Interviewer: What chemical problem does this site pose for a binder?

Designer: It is a mixed surface. Helices present charged side chains of both signs alongside some greasy ones, and a loop of small, polar serine and threonine sits between them. A binder has to pair charges, fit closely against small residues and avoid burying polar groups without partners. The target is a helix-turn-helix transcriptional regulator from Acidimicrobiia, a member of a family that typically binds DNA.

Interviewer: Here are the sequences, numbered straight along each chain.

Target: MAKSDSPIGTSVEAHNEQRSARSHKFRETQERLRPFEEIARVVIMRRAELGLTQQELAERMSTTKSVVSRIESGQHRSGTDTLRRLAQALDGHAVIGFEFDSAQPTTPDLVRL

Starting antibody, VH then VL: VH: EVKLLESGPGLVQPSQTLSLTCTVSGFSLSDYVVSWVRQPPGKGLEWIAAIYVLEEKKYNSALKSRLSINRDTSKSQVFLKMNSLQTEDTAIYFCTRFDMPTGLFYWGPGTMVTVSS VL: DIQMTQSPPSLSASLGDKVTITCQASQDISNRLAWYQQKPGKAPRQLIRYASTLLLGTPSRFSGSGSGRDFSFSISNVASEDIASYYCLQYDDGSTFGAGTKLEIK

In silico complex, binder last:
């Protein structure tokens, strides 16, 4: 909100603004990737539950360990085809859904990919 | 029935670019790994390149600077380009389907490429 | 790339012998190794997947073993139809063939 005008506050505020500008761009990237970070955590947990290495998961997907590693980093946007194959390789199915704003609680509308 | 069929120019001159096509049937390219293997006359087998599901590509590092692998899944075709051809690139070129979950490979009959002036 | 060191480069056997061919990988490839047979003028034929699992149609006198970096392929009771070149293939990271072993019958 408001910034301090003191010399110490100005130095701190200038440093924070420079950090904030870099963090703003970083945070924008993080917001676009947040769903994929959550997906990555689900994938890691499910793979561990199944006792699979990353290489074994890659084999089920007919792709490389590098692809699986990128997915599990949470730093890569995955398309719906990737999510569908990933879920199938983890003995499951991918679903996509919509939740609409409502005065009454609703369940999401889900579609299997 | 899984089938792979290589096609190419047969005879090419040194320094030119080789363009090979693997036409497949009996499976969807979007679901399987396709690779290229070559064998110079009287010599051993040499893996060249592969295109994996989700468009991941791998190349033999000794050849990588000259290679490009691509596919068109709607046409059921995989393409290999190799530039700066030399006479030692003379070989039979095979395409294969690699079924990673089972560890099985399916082979085309191969196509002969001769690099000669 | 993963290097595959195959030996011997050639070997000569009498009918009925047992022969062994080895491949060593430059890094751990678990069991992601295939064995191929190639007769002169023919396309390669896969015999073994995942280091030790025979494909349908591979005679039981063929065997494979190993894990990690060291792999062996054996033919028991060598027959005249086994005259061929044999190759290992790693498929853990990309693929790499061994240099091959030519089997001849004395």
């Amino acid at each position: 909100m408001a910034k301090s005008d003191s010399p110490i506050g100005t130095s701190v505020e200038a440093h924070n603004e420079q950090r904030s500008a870099r963090s703003h761009k970083f945070r924008e990237t993080q917001e676009r990737l947040r769903p994929f970070e959550e997906i990555a955590r689900v994938v890691i947990m499910r793979r561990a539950e199944l006792g699979l290495t990353q290489q074994e998961l890659a084999e089920r997907m007919s792709t490389t360990k590098s692809v699986v590693s990128r997915i599990e980093s949470g730093q890569h946007r995955s398309g719906t085809d990737t999510l569908r194959r990933l879920a199938q390789a983890l003995d499951g199915h991918a679903v996509i859904g919509f939740e609409f704003d409502s005065a009454q609680p609703t369940t999401p509308d889900l579609v299997r990919l | 029935e899984v089938k792979l069929l290589e096609s190419g120019p047969g005879l090419v001159q040194p320094s030119q670019t080789l363009s090979l096509t693997c036409t497949v049937s009996g499976f969807s390219l979007s679901d399987y790994v396709v690779s290229w293997v070559r064998q110079p006359p009287g010599k051993g087998l040499e893996w060249i390149a592969a295109i994996y599901v989700l468009e991941e590509k791998k190349y033999n590092s000794a050849l990588k600077s000259r290679l490009s692998i691509n596919r068109d899944t709607s046409k059921s075709q995989v393409f290999l380009k190799m530039n700066s051809l030399q006479t030692e690139d003379t070989a039979i070129y095979f395409c294969t389907r690699f079924d990673m979950p089972t560890g099985l490979f399916y082979w085309g009959p191969g196509t002969m490429v001769t690099v000669s002036s | 790339d993963i290097q595959m060191t195959q030996s011997p480069p050639s070997l000569s056997a009498s009918l009925g012998d047992k022969v062994t061919i080895t491949c060593q990988a430059s890094q751990d490839i678990s069991n992601r190794l295939a064995w191929y047979q190639q007769k002169p003028g023919k396309a390669p034929r896969q015999l073994i997947r995942y280091a030790s699992t025979l494909l349908l149609g591979t005679p039981s006198r063929f065997s494979g073993s190993g894990s990690g970096r060291d792999f062996s392929f054996s033919i028991s009771n060598v027959a005249s139809e086994d005259i061929a070149s044999y190759y290992c293939l790693q498929y853990d990271d990309g693929s790499t063939f061994g240099a091959g072993t030519k089997l001849e019958i004395k």

How far can we trust what follows?

Designer: Every structure and every verdict here is computed. The verdicts reflect how good the interface is predicted to be, and no experiment stands behind them.

Interviewer: The first round swaps VL Arg32 to Leu. Would the complex with the target be more or less stable?

Designer: Much less stable, by prediction, so the starting design remains the best design so far. Arg32, in the first light-chain loop, packs on the target's Gln55 and Glu59 and forms a salt bridge with Glu59. Leu has no charge to offer that glutamate, which probably explains the drop. The model finds no placement for Leu that it trusts, so its new contacts are unknown.

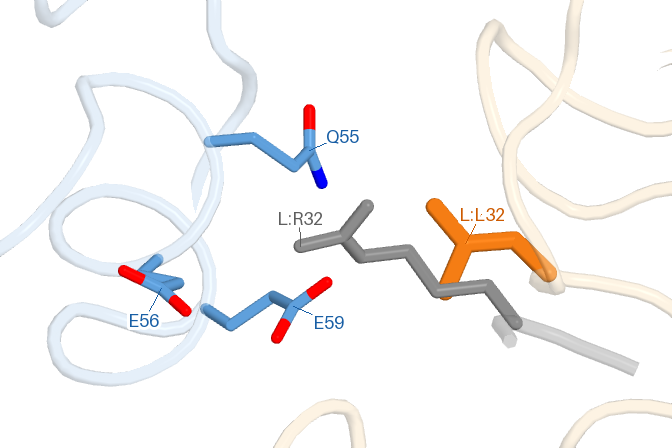
VL Arg32 to Leu, with the old side chain in gray, the new one in orange and the target's Gln55, Glu56 and Glu59 in blue. Throughout, dashed lines are the polar contacts of just the one model drawn; the description keeps to bonds found in a majority of the models.

Interviewer: Next round: VH Phe98 to Trp. What does it do to the strength of the complex?

Designer: Nothing notable is predicted, and the best design so far stays as it was. Phe98 is in the third heavy-chain loop but has no steady contact with the target, and neither does Trp. One large aromatic replaces another away from the interface, which likely explains the flat result.

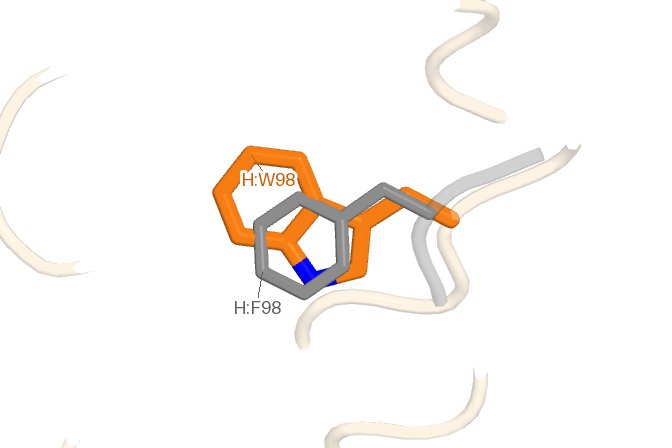
VH Phe98 to Trp, with no target residue close enough to be drawn.

Interviewer: Now VH Leu54 to Asp. Could that cost the binder some of its grip on the target?

Designer: Yes, the predicted grip loosens badly, and the swap is not kept. Leu54, in the second heavy-chain loop, packs on the target's Thr82 and Arg85. Asp is shorter and charged, so it probably can't replace that greasy contact. Its own pose is too uncertain to read.

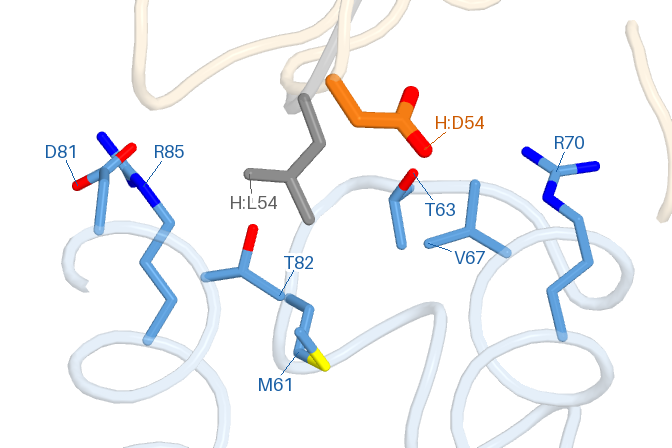
VH Leu54 to Asp, laid onto the earlier design's pose, with the target's Met61, Thr63, Val67, Arg70, Asp81, Thr82 and Arg85.

Interviewer: I'm tempted to drop VH Ser30 to Phe from the panel. Would that mean missing a better binder?

Designer: No, drop it; binding is predicted to decline, and the best design so far is unchanged. Ser30, in the first heavy-chain loop, hydrogen-bonds to the target's Arg85 through its backbone, and Phe30 keeps that bond. Nearby, VH Val53 loses a backbone hydrogen bond to Thr63, while VH Leu54 gains packing on Thr63 and VL Tyr50 gains a hydrogen bond to Glu59. With gains and losses both present, the contacts don't settle the cause.

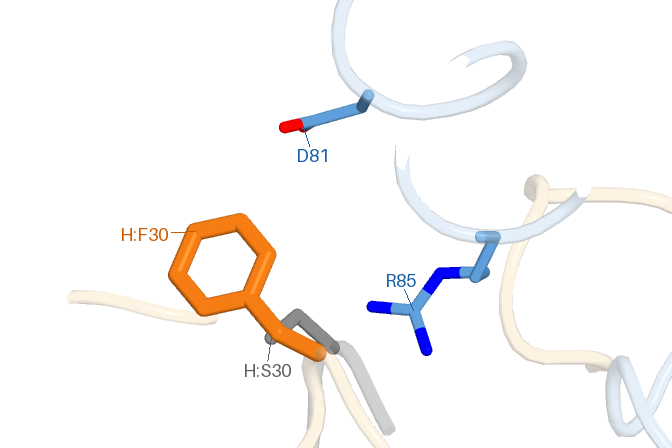
VH Ser30 to Phe, with the target's Asp81 and Arg85.

Interviewer: This round has two swaps, VH Leu54 to Pro and VL Tyr50 to Phe. How do they change binding to the target?

Designer: Together they erode it, by prediction, and neither is carried forward. Leu54's packing on the target's Thr82 and Arg85 shrinks to slight contact between Pro54 and Asp81 and Thr82. Tyr50, in the second light-chain loop, has only a marginal contact with Glu59, and Phe50 has none that lasts. The loss of greasy surface at 54 may matter more, but the pair can't be separated.

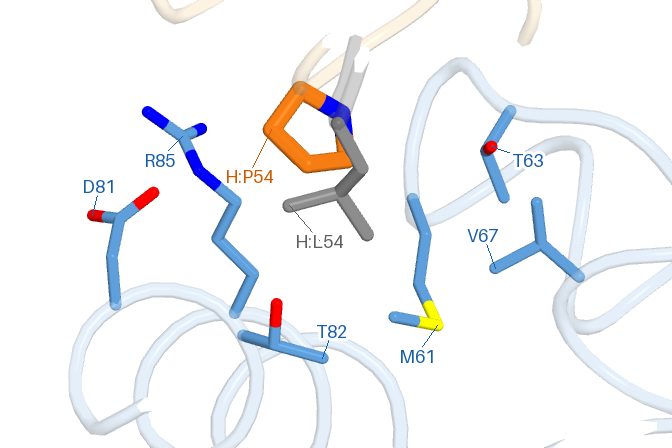
VH Leu54 to Pro, with the target's Met61, Thr63, Val67, Asp81, Thr82 and Arg85.

Interviewer: Is complex formation with the target favoured or disfavoured by VH Val53 to Tyr?

Designer: Strongly disfavoured, the prediction says, so Val53 stays. It sits in the second heavy-chain loop, where its backbone hydrogen-bonds to the target's Ser62 and Thr63 and its side chain packs on Ser62 and Arg85. Tyr is far bulkier, and probably doesn't fit so close a spot. The model is unsure where it would go.

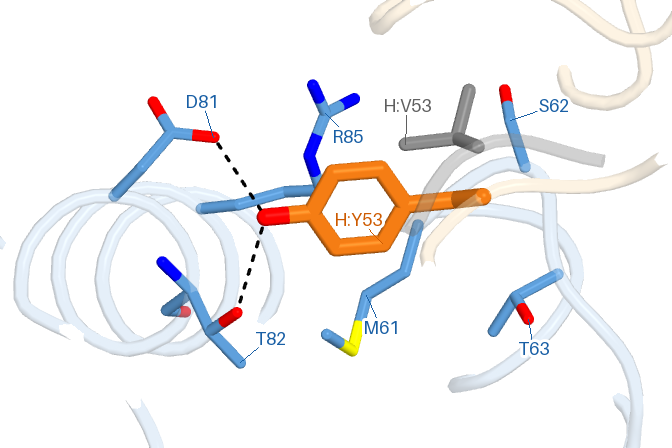
VH Val53 to Tyr, with the target's Met61, Ser62, Thr63, Asp81, Thr82 and Arg85.

Interviewer: VH Val33 to Ile is a smaller step. Would the complex be more or less stable?

Designer: Less stable, according to the prediction, and the best design so far still stands. Val33, in the first heavy-chain loop, packs on the target's Ser62, and Ile33 does too. Elsewhere, VH Val53 gives up its backbone hydrogen bond to Thr63 while VH Leu54 picks up packing there. The extra bulk may disturb its surroundings, though the contacts don't prove it.

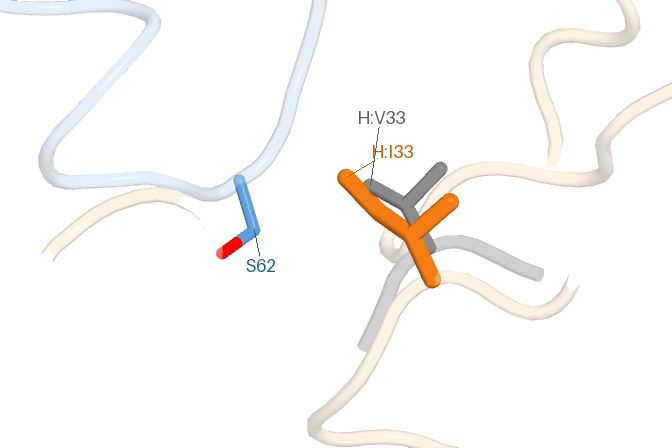
VH Val33 to Ile, with the target's Ser62.

Interviewer: Another double: VH Glu56 to Asp with VH Met100 to Gly. What happens to the strength of the complex?

Designer: The pair weakens it, by prediction, and both are set aside. Glu56, in the second heavy-chain loop, packs on the target's Thr64 and Val67 and forms a salt bridge with Arg70. Asp56 instead hydrogen-bonds to Thr63 and Thr64 and packs on Val67. Met100, in the third loop, packs on Glu59, Ser62 and Thr63; Gly100 keeps only a trace of contact with Glu59. Losing the Met side chain is a plausible cause, but this round can't isolate it.

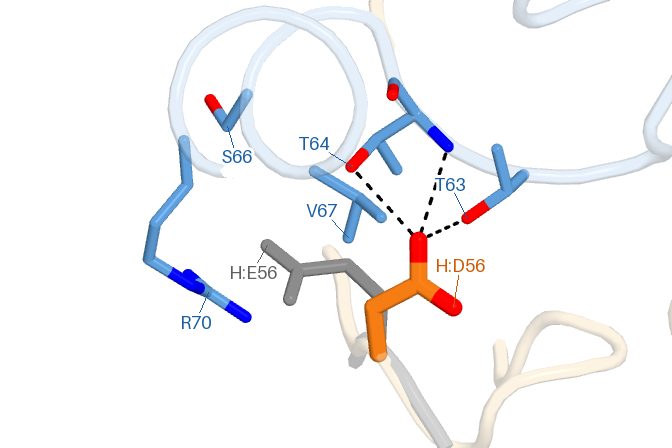
VH Glu56 to Asp, with the target's Thr63, Thr64, Ser66, Val67 and Arg70.

Interviewer: VL Asp92 to Tyr comes next. Could it cost the binder some of its grip?

Designer: No, the grip is predicted to tighten, and this becomes the best design so far. Asp92, in the third light-chain loop, reaches the target's Gln55 only through a backbone hydrogen bond. Tyr92 keeps that bond and adds side-chain packing on Gln55. VL Arg32 loses its packing on Gln55 and Glu59 but keeps its salt bridge. The larger, uncharged side chain probably covers Gln55 better.

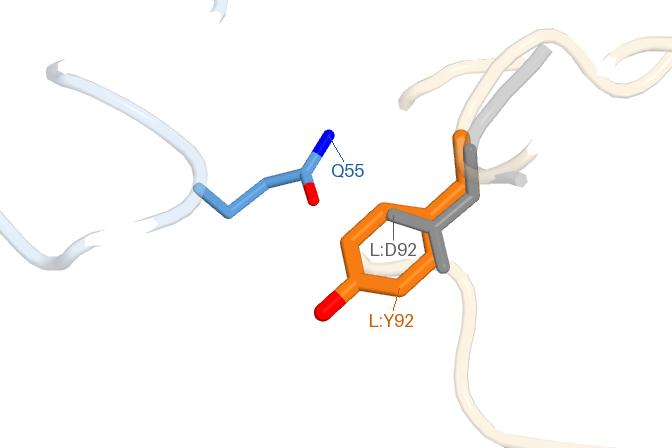
VL Asp92 to Tyr, with the target's Gln55.

Interviewer: With Tyr92 in place, I'm tempted to drop the pair VH Ser30 to Leu and VH Pro101 to Ala. Would we miss a better binder?

Designer: No, drop it; predicted binding declines sharply, and the Tyr92 design remains the best. Leu30 keeps the backbone hydrogen bond to the target's Arg85. Pro101, in the third heavy-chain loop, lightly touches Glu59, Arg60 and Ser62, while Ala101 reaches only Glu59. Those small changes don't account for so large a fall, and the two swaps can't be told apart.

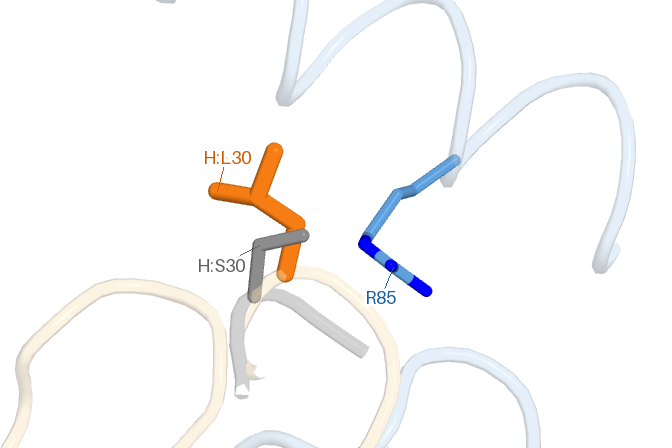
VH Ser30 to Leu, with the target's Arg85.

Interviewer: Back to VL position 32, now Arg32 to Tyr. Briefly, how does it change binding?

Designer: It erodes it severely, by prediction, so Arg32 stays. Tyr32 packs on the target's Gln55 and hydrogen-bonds to Glu59, yet the salt bridge is gone. As with Leu, the missing positive charge is the likely reason, and new contacts from VH Glu56 to Ser66 and VL Tyr50 to Glu59 don't make up for it.

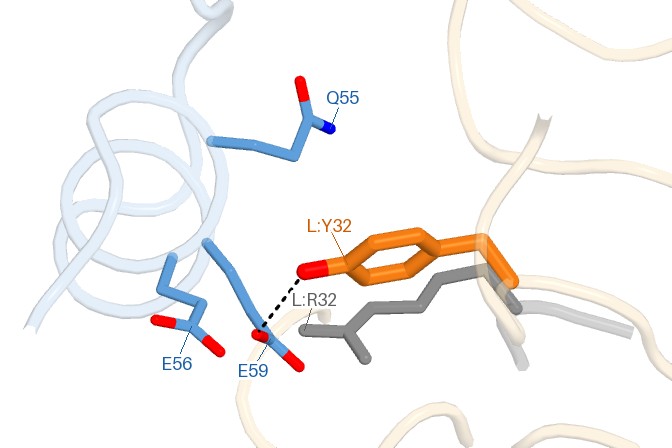
VL Arg32 to Tyr, with the target's Gln55, Glu56 and Glu59.

Interviewer: VH Leu54 to Gln: is complex formation favoured or disfavoured?

Designer: Disfavoured, in the model's estimate, and Leu54 is retained. Its packing on the target's Thr82 and Arg85 gives way to hydrogen bonds from Gln54 to Asp81 and Thr82. Gln is similar in size but polar, so greasy character seems to count for more here than extra hydrogen bonds.

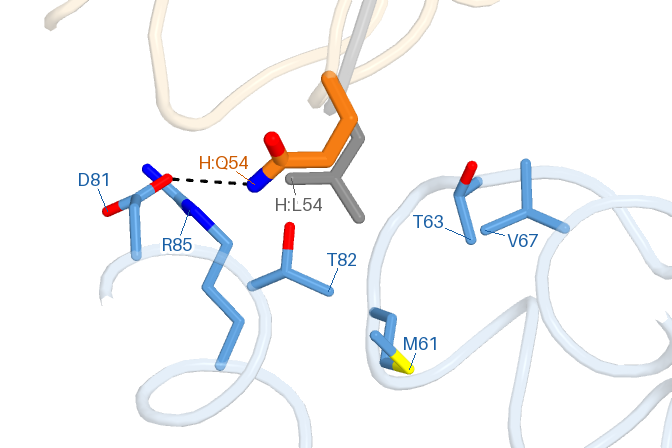
VH Leu54 to Gln, with the target's Met61, Thr63, Val67, Asp81, Thr82 and Arg85.

Interviewer: Then VH Lys58 to His together with VH Pro101 to Arg. More or less stable?

Designer: Less stable, by prediction, and the best design so far is untouched. Lys58, at the edge of the second heavy-chain loop, packs on the target's Thr64, and His58 does the same. Arg101 packs on Arg60 where Pro101 had only light contacts. Placing two positive charges together may hurt, but the swap at 58 came along too.

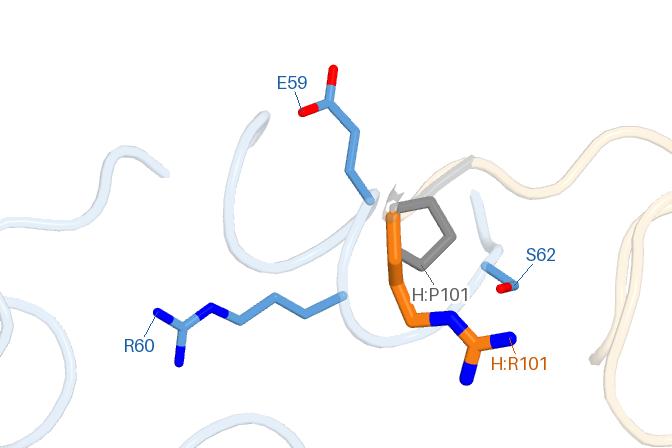
VH Pro101 to Arg, with the target's Glu59, Arg60 and Ser62.

Interviewer: And VH Val53 to Thr with VH Glu56 to Asn? What do they do to the strength of the complex?

Designer: They weaken it, the prediction says, and neither is kept. Thr53 holds the backbone bond to the target's Ser62 and the packing on Ser62 and Arg85, and its side chain bonds to the backbone of Met61 and Ser62, but the backbone bond to Thr63 goes. Asn56 hydrogen-bonds to Thr63 and Thr64 and packs on Val67, without Glu56's packing on Thr64. Added hydrogen bonds evidently don't guarantee a gain, and the contacts don't show which swap does the harm.

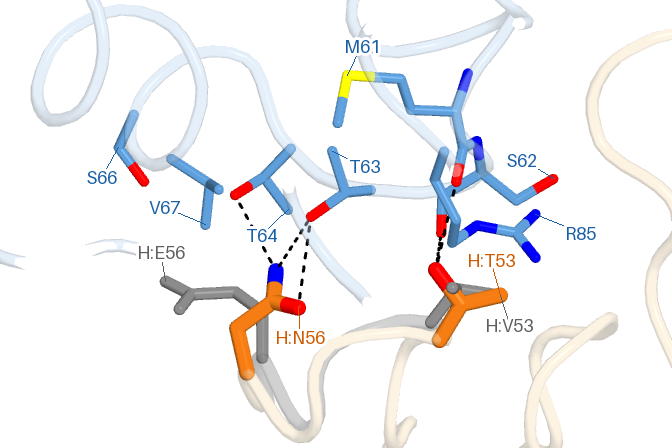
VH Val53 to Thr and VH Glu56 to Asn, with the target's Met61, Ser62, Thr63, Thr64, Ser66, Val67 and Arg85.

Interviewer: Now VH Glu56 to Asp with VL Tyr92 to Leu. Could this pair cost the binder some grip?

Designer: No, the predicted grip tightens, and the pair becomes the new best design so far. Asp56 hydrogen-bonds to the target's Thr63 and Thr64, including Thr64's backbone, and still packs on Thr64 and Val67. Leu92 packs on Gln55 but gives up the backbone hydrogen bond Tyr92 had. VH Met100 also loses its packing on Thr63. The new bonds at 56 may be what helps, though the credit can't be divided.

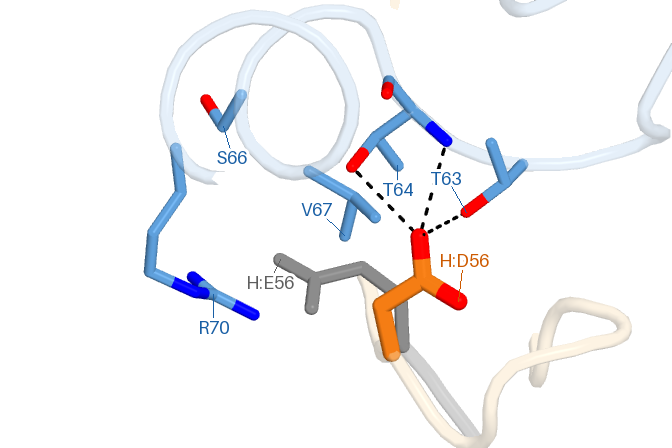
VH Glu56 to Asp, with the target's Thr63, Thr64, Ser66, Val67 and Arg70.

Interviewer: So which design ends up best overall?

Designer: That one, with VH Asp56 and VL Leu92. It is predicted to be far better than the start, and the model is moderately confident in its interface.

Final antibody, VH then VL: VH: EVKLLESGPGLVQPSQTLSLTCTVSGFSLSDYVVSWVRQPPGKGLEWIAAIYVLEDKKYNSALKSRLSINRDTSKSQVFLKMNSLQTEDTAIYFCTRFDMPTGLFYWGPGTMVTVSS VL: DIQMTQSPPSLSASLGDKVTITCQASQDISNRLAWYQQKPGKAPRQLIRYASTLLLGTPSRFSGSGSGRDFSFSISNVASEDIASYYCLQYLDGSTFGAGTKLEIK

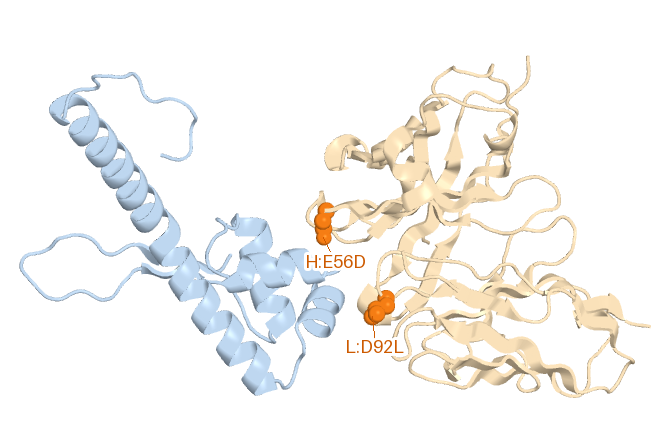
The whole final complex, with the target in pale blue, the binder in pale orange and the side chains that differ from the start as orange spheres.

Interviewer: What does this target want from a binder?

Designer: The predictions favor a positive charge at VL 32, facing the target's Glu59; both uncharged replacements fare far worse. They favor a greasy side chain at VH 54, beside Thr82, since Asp, Gln and Pro all lose ground, Pro in company with another swap. VH 53 and 33 sit against Ser62 and favor Val: Tyr at 53 and Ile at 33 both hurt, while Thr at 53 was only tested in a losing pair.

At VL 92, an uncharged side chain that packs on Gln55 looks better than Asp. Tyr shows this alone; Leu does well alongside Asp56. At VH 56, Asp suits the threonines in the better pair but also appears in a losing one, so its value depends on company or remains unproven.

Keep VH Ser30, because large greasy replacements do worse there even with the bond to Arg85 intact. Keep VH Met100 and Pro101 too, though more tentatively, as their swaps always came with others. Above all, avoid trading a fitted greasy contact or a salt bridge for hydrogen bonds alone.